Engineer: The target is a tRNA methyltransferase from Phytoplasma, with this sequence: MKRIPFIASLTKGYNTVLDIGTDHGLVLKKAFQKGYIQKAIASDLRSKPLLQSQKNLQNYPVTFYLSDGFAKIDQDFDLALICGLGTHTIIKILEQAPNKSKHFVLGAQSKQKYLKQWLSENHFTTLAEYYLFDKFFYSFLKITGIN

The starting nanobody is: EVQLVESGGGLVQPGGSLRLSCAASGFTFDGIYYIHWVRRAPGKGEELVARYDLKDGSTYYADSVKGRFTISADISKNTAYLQMNSLRVEDTAVYYCARMSASRGPDFVFYIAAHWGQGTLVTVSS

This is the structural model for those sequences.
């Protein structure tokens, strides 16, 4: 519940935001409602969630991709959100990023220690680390890398 | 360098007690920070157990431990404690001490600048 407005708040100050695994598009919707972003790219591997995101985001300037990570995405972005996914999936997505020097927000579901170690070994710099309490911790990393 | 070192874990029978310590170095127990005790049971996520506000001494407890656990801090020793009474098998976990500062958004509170200890194992069994 609190995760949606929190992740949306991390988009403030970026012009074009890519949400990988956007699901129903609720993070992007919140970001538009709050006036944090000017346009967005929504992607999901699954067609049904992406269709729902198209309905939820129909009044906002969003481009939609049915894509496995970055595979089909040919539009530029300032920030990529990669949240609500397992660490191995996040790593696979980051390996395929077309420009690693962009900013990324990562929200791994598990194995956060391994993710941090992999990021360090692969020349990503952690710009910020965030924690959100509900019944459990949710951790998020803002990062940037080197091409 | 900020460091947090937990101690006091061990094997205890149900109904027993343990006192965990979190010795801090590289910063003073003052100002804007919170000290958290967080636990991870096998196959489970990280659960916030207790939080102590170093500014005013206010506390938070998870419902699962209210009335049984007490968090405290000794500023002069740069050490936080978790007194765990009436222990149950479900309290078995690795217990971590973490230092964080809070920031407030429009609809939420979140934490930044986290530093974690390495953890201390608590096993509650017959």

Analyst: Every structure and binding outcome here is a computed prediction, not a measurement.

Engineer: Numbering sequentially along each chain, which way does affinity move with M100F in the binder?

Analyst: Downward, in the prediction. M100, in CDR3, rests against the target's strand residues Y131 and F137. With phenylalanine there, the binder has no reliable placement on the target. A rigid ring may fit less easily among those aromatics than flexible methionine does. The starting design remains the current lead.

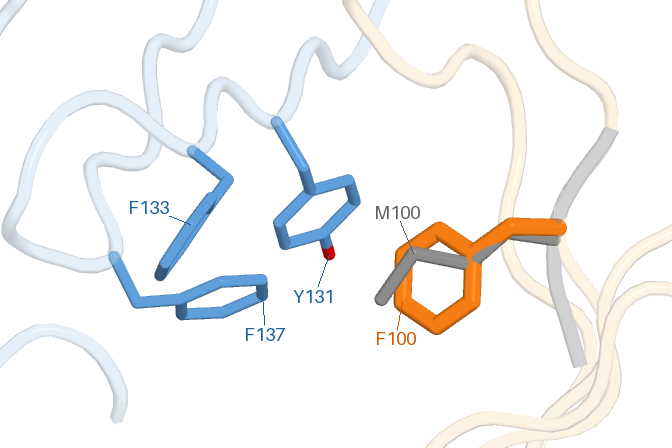
M100F is shown with the old side chain gray, the new one orange, and target residues Y131, F133 and F137 blue. Only one of the repeated predictions is pictured each time, with dashes for its possible hydrogen bonds; the discussion ignores those that don't recur across predictions.

Engineer: Is I112N bad news for binding?

Analyst: Yes, predicted binding suffers. I112, also in CDR3, lies against the target's Y130. The candidate's pose is too uncertain to give new contacts, but a polar amide is probably a poorer partner for that ring than a hydrocarbon side chain. Isoleucine stays.

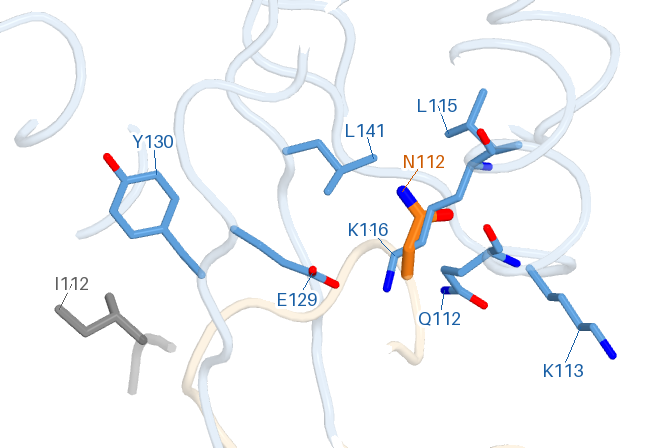
I112N is laid onto the earlier design's pose, with target residues including E129, Y130 and L141.

Engineer: Can the F108D candidate out-bind the current lead?

Analyst: No, it is predicted to fall short. The binder's F108 brings CDR3 against P5, F6 and S9 on a target helix, and with aspartate no dependable pose emerges. A short, charged side chain seems ill suited to covering that largely nonpolar patch, and the replacement is dropped.

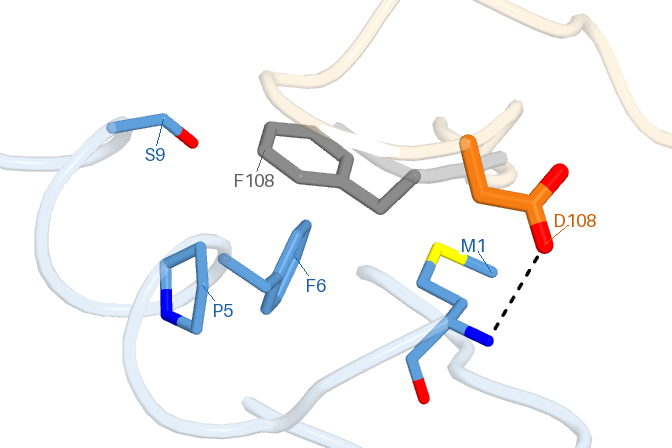
F108D is shown with target residues M1, P5, F6 and S9.

Engineer: Gain, loss or no change from S103I/F110A?

Analyst: A large predicted gain, and this becomes the current lead. Both positions are in CDR3. Beforehand, S103 has no lasting contact, while F110 touches the target's F6 and Y130. Afterward, A110 still meets F6, and I103 takes over the contact with Y130. Shrinking one side chain may make room for the other to reach the ring, but they change together, so neither gets sole credit.

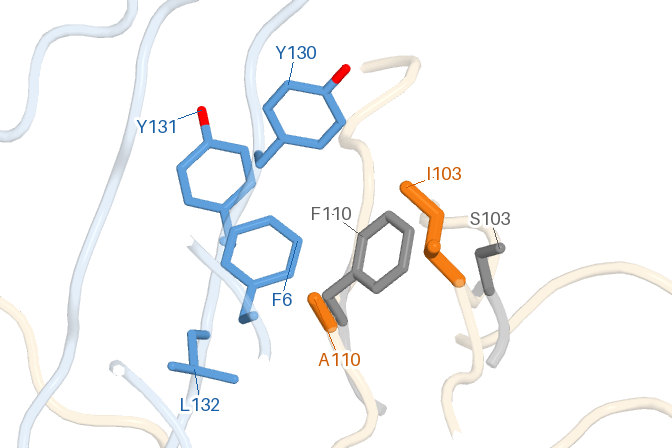
S103I/F110A is shown with target residues F6, Y130, Y131 and L132.

Engineer: With F108I, would you call the result a stronger or weaker binder?

Analyst: Much weaker, as modelled, so F108 stays. Phenylalanine covers the target's P5, F6 and S9, whereas the isoleucine candidate cannot be placed with confidence. Since aspartate also loses here, and a nonpolar substitute is no remedy, the helix seems to prefer a broad, flat ring.

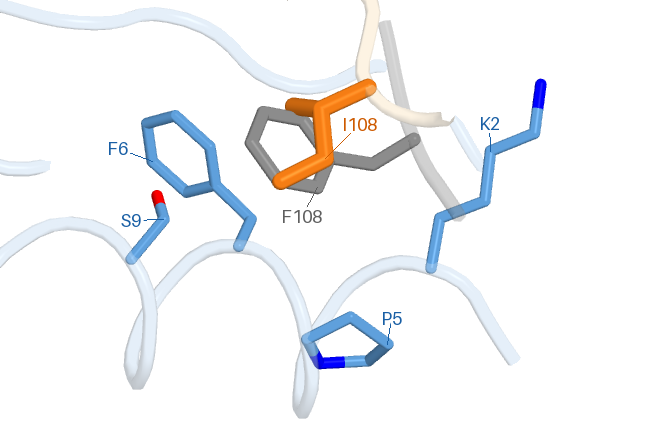
F108I is shown with target residues K2, P5, F6 and S9.

Engineer: Where does G31D take the affinity?

Analyst: Downward, by the computation. Neither glycine nor aspartate at this CDR1 position holds a contact with the target, but the binder's H36 loses its contact with the target's F133. Replacing a flexible glycine might shift the loop, though nothing at position 31 directly explains the loss. The current lead is unchanged.

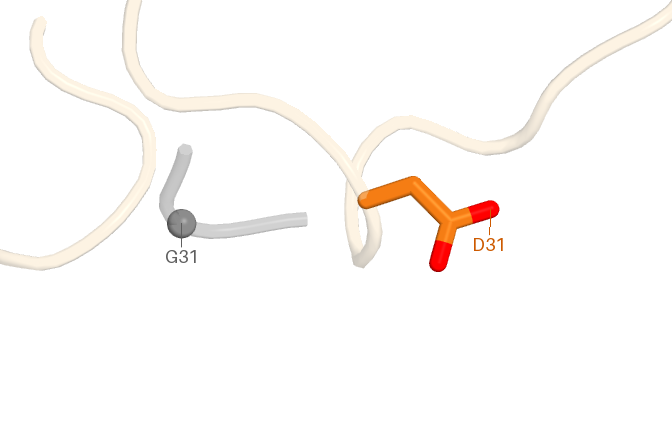
G31D is shown with the old binder laid onto the new pose and no target residue close enough to draw.

Engineer: Does A113I spell trouble for binding?

Analyst: Yes, predicted binding suffers badly. In the current lead, A113 of CDR3 sits against the target's Y131, and with isoleucine the complex has no trustworthy arrangement. Isoleucine branches right next to the backbone, which may be awkward at this spot. It is not carried forward.

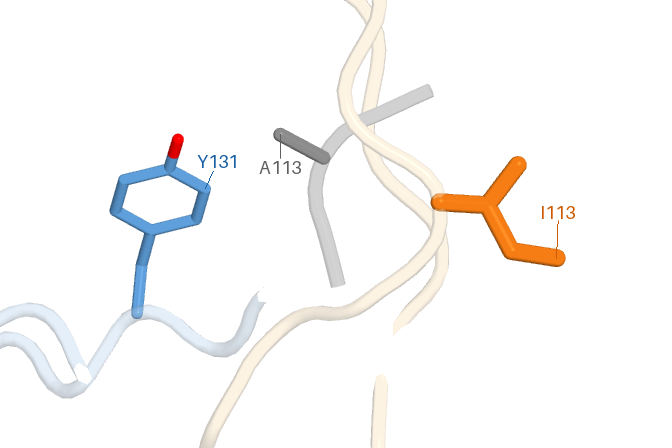
A113I is shown beside target residue Y131.

Engineer: Can S101R beat the current lead?

Analyst: Yes, by a wide predicted margin, and it becomes the current lead. Neither serine nor arginine at this CDR3 position touches the target consistently. Elsewhere, the binder's I112 picks up a contact with the target's A128. Arginine might influence how the loop sits, but the contacts do not account for so large a gain.

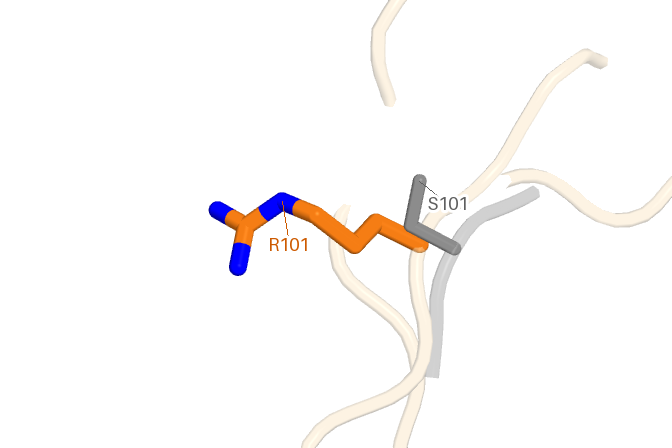
S101R is shown with no target residue near enough to draw.

Engineer: Is A110L/I112F a gain, a loss or no change?

Analyst: A large predicted loss, so neither is kept. In the current lead, A110 meets the target's F6, and I112 lies against the target's A128 and Y130. The candidate finds no convincing pose. Both replacements add bulk, so crowding is plausible, but either could be responsible.

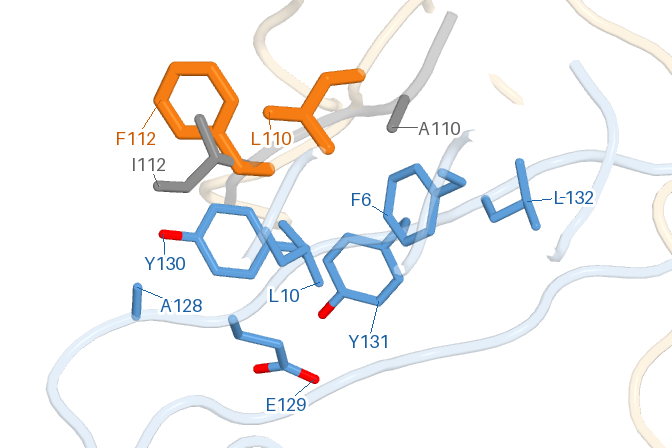
A110L/I112F is shown with target residues including F6, A128 and Y130.

Engineer: Would R51I make a stronger or weaker binder?

Analyst: Weaker, in the prediction. R51, in CDR2, only grazes the target's F133, while isoleucine settles against it. However, the binder's M100 loses its own contact with F133, and the binder's A113 comes off the target's Y131. The local improvement appears to come at the expense of CDR3 packing, and arginine stays.

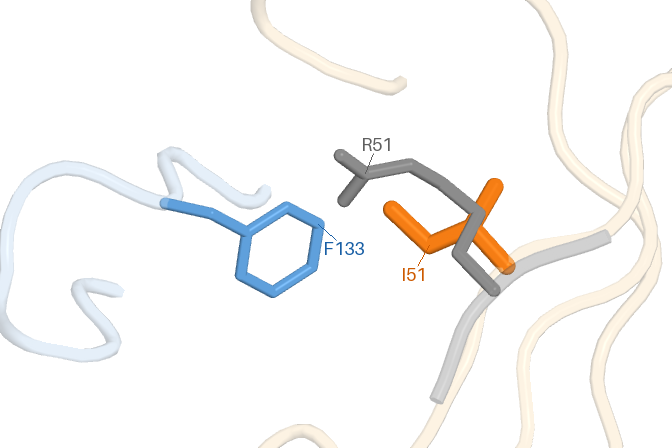
R51I is shown beside target residue F133.

Engineer: Which direction does affinity move with Y111L/I112L?

Analyst: Sharply downward, as computed. At CDR3 position 111, leucine keeps tyrosine's backbone hydrogen bond to the target's Y131, but it leans on Y131 where tyrosine leans on the target's F133. The binder's L112 keeps the target's Y130 and gives up A128, and the binder's M100 also loses F133. Poorer coverage of F133 may matter, though the two replacements cannot be separated. Both are dropped.

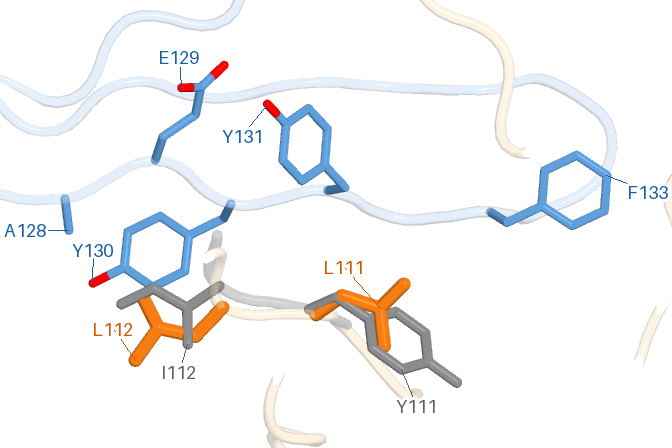
Y111L/I112L is shown with target residues A128, E129, Y130, Y131 and F133.

Engineer: Is A113L bad news for binding?

Analyst: No, good news: predicted binding rises, and this becomes the current lead. Like alanine, leucine makes a backbone hydrogen bond with the target's E129 and touches Y131, but it also rests against E129. Isoleucine is the same size and loses in an earlier background, so shape may be the difference. Leucine branches farther from the backbone, which could let it add contact without straining the strand pairing.

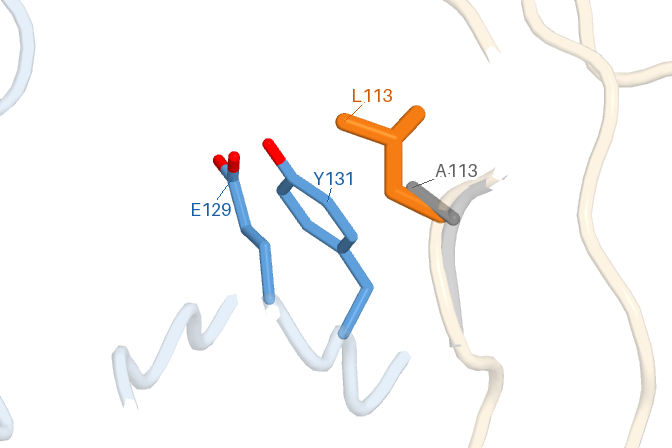
A113L is shown with target residues E129 and Y131.

Engineer: Can D107E/A110V out-bind the current lead?

Analyst: No, it is predicted to fall far short. In CDR3, E107 keeps aspartate's contact with the target's P5 and adds a salt bridge to K30. The binder's V110 reaches beyond the target's F6 to Y130 and L132, but the binder's I103 loses Y130. That loss may outweigh the new contacts, and the pair is set aside.

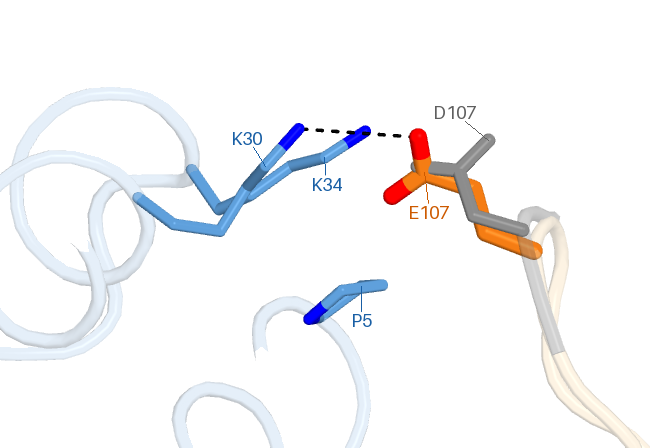
D107E is shown with target residues P5, K30 and K34.

Engineer: Gain, loss or no change from P106D/A110L?

Analyst: A large loss in modelled binding, and the current lead stands. Its P106, in CDR3, just brushes the target's K34, and its A110 meets the target's F6. Aspartate could in principle pair with that lysine, but the candidate's pose is too doubtful to tell. Losing proline's rigidity or adding bulk at 110 could each be the cause.

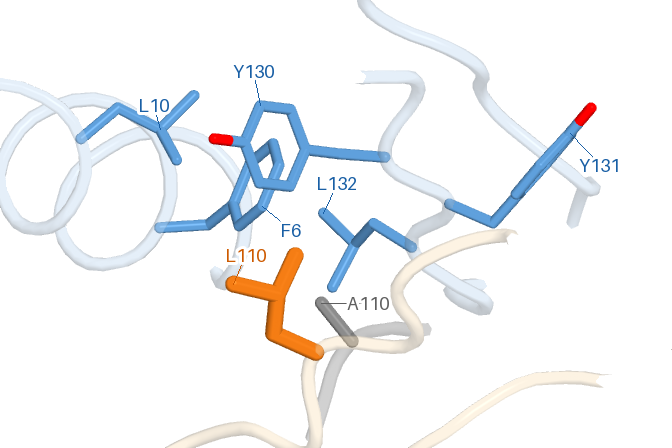
A110L is shown with target residues F6, L10, Y130, Y131 and L132.

Engineer: If D107Y/A110L were made, would the binder be stronger or weaker?

Analyst: It is expected to be much weaker, and is not kept. The current lead sets D107 against the target's P5 and A110 against F6, while this candidate has no settled position. Every pair containing A110L loses heavily, which casts suspicion on leucine without isolating it or clearing tyrosine.

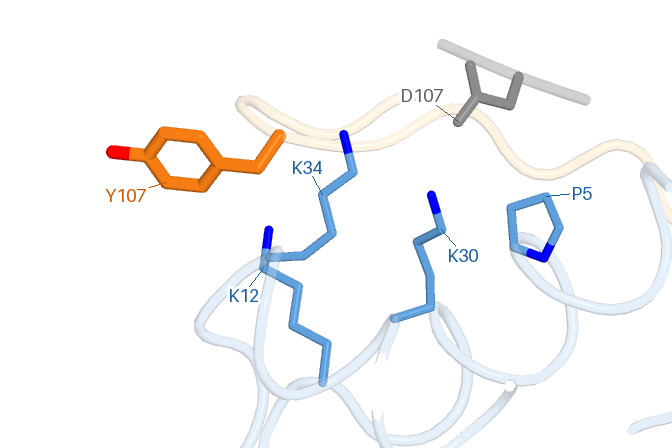
D107Y is laid onto the earlier design's pose, with target residues P5, K12, K30 and K34.

Engineer: Which way does affinity go with A110Y/I112K?

Analyst: Steeply downward, in the prediction. The binder's Y110 keeps the target's F6 and adds Y130, and K112 touches Y130 as isoleucine does. Around them, the binder's I103 leaves Y130, its D107 leaves the target's P5, and its F108 trades the target's S9 for K2. This suggests a displaced loop, whether from the ring, the charge or both. Neither replacement is carried forward.

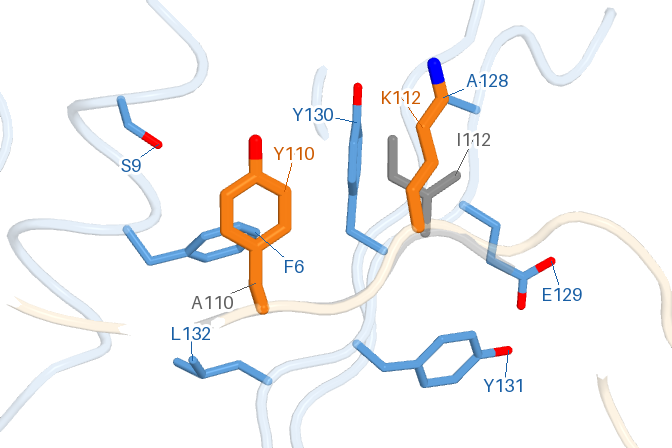
A110Y/I112K is shown with target residues including F6, S9 and Y130.

Engineer: Is A110V on its own bad news?

Analyst: Yes, predicted binding suffers greatly, so alanine stays. Valine extends the contact from the target's F6 to Y130 and Y131, but the binder's I103 again loses Y130, and its framework residue V38 loses the target's F137. Here even a modest enlargement at 110 is enough to do harm, probably because it competes with I103 for the space beside Y130.

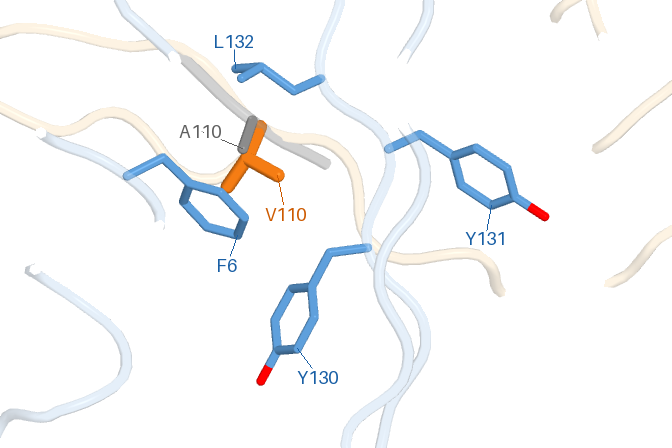
A110V is shown with target residues F6, Y130, Y131 and L132.

Engineer: Can F108L/Y111W bind more tightly than the current lead?

Analyst: No, its computed binding falls far short. The binder's F108 covers the target's P5, F6 and S9, while its Y111 pairs with the backbone of the target's Y131 and lies against F133. The candidate yields no credible pose. Losing the ring at 108 fits the earlier losses there, though the larger tryptophan may also contribute.

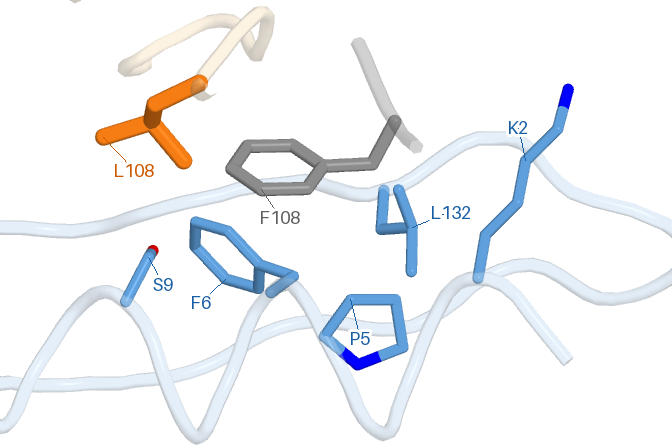
F108L is laid onto the earlier design's pose, with target residues K2, P5, F6, S9 and L132.

Engineer: Which design ranks best overall?

Analyst: The one carrying S101R/S103I/F110A/A113L. It is predicted to bind far better than the start, and its interface is modelled with confidence. Its sequence is: EVQLVESGGGLVQPGGSLRLSCAASGFTFDGIYYIHWVRRAPGKGEELVARYDLKDGSTYYADSVKGRFTISADISKNTAYLQMNSLRVEDTAVYYCARMRAIRGPDFVAYILAHWGQGTLVTVSS

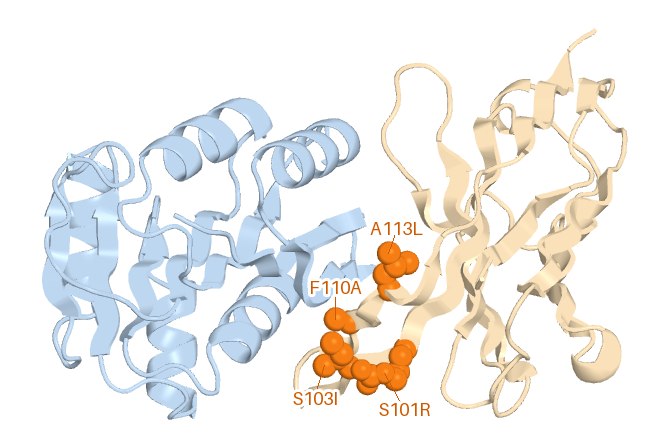
The whole final complex is shown with the target pale blue, the binder pale orange, and side chains that differ from the start as orange spheres.

Engineer: What does this target want from a binder?

Analyst: The predictions favor a largely nonpolar CDR3 that spans a target helix and strand. At the helix, they favor phenylalanine at binder position 108 and a small alanine at 110. Along the strand, they favor isoleucines at 103 and 112 against the target's Y130, with the binder's Y111 and L113 making backbone hydrogen bonds to the target's Y131 and E129, respectively.

The target's aromatic Y131, F133 and F137 are covered by the binder's flexible M100, along with H36 and the framework residues V38, E46, L48 and W116, although of these only M100 is varied. The predictions also prefer R101, R51 and G31 in the binder, despite little or no direct contact.

They disfavor added bulk at 110 alongside I103, loss of the ring at 108, phenylalanine at 100, asparagine at 112 and isoleucine at 113. Extra contacts, even a salt bridge, bring no predicted benefit in these candidates when the existing packing against the target's aromatic residues gives way.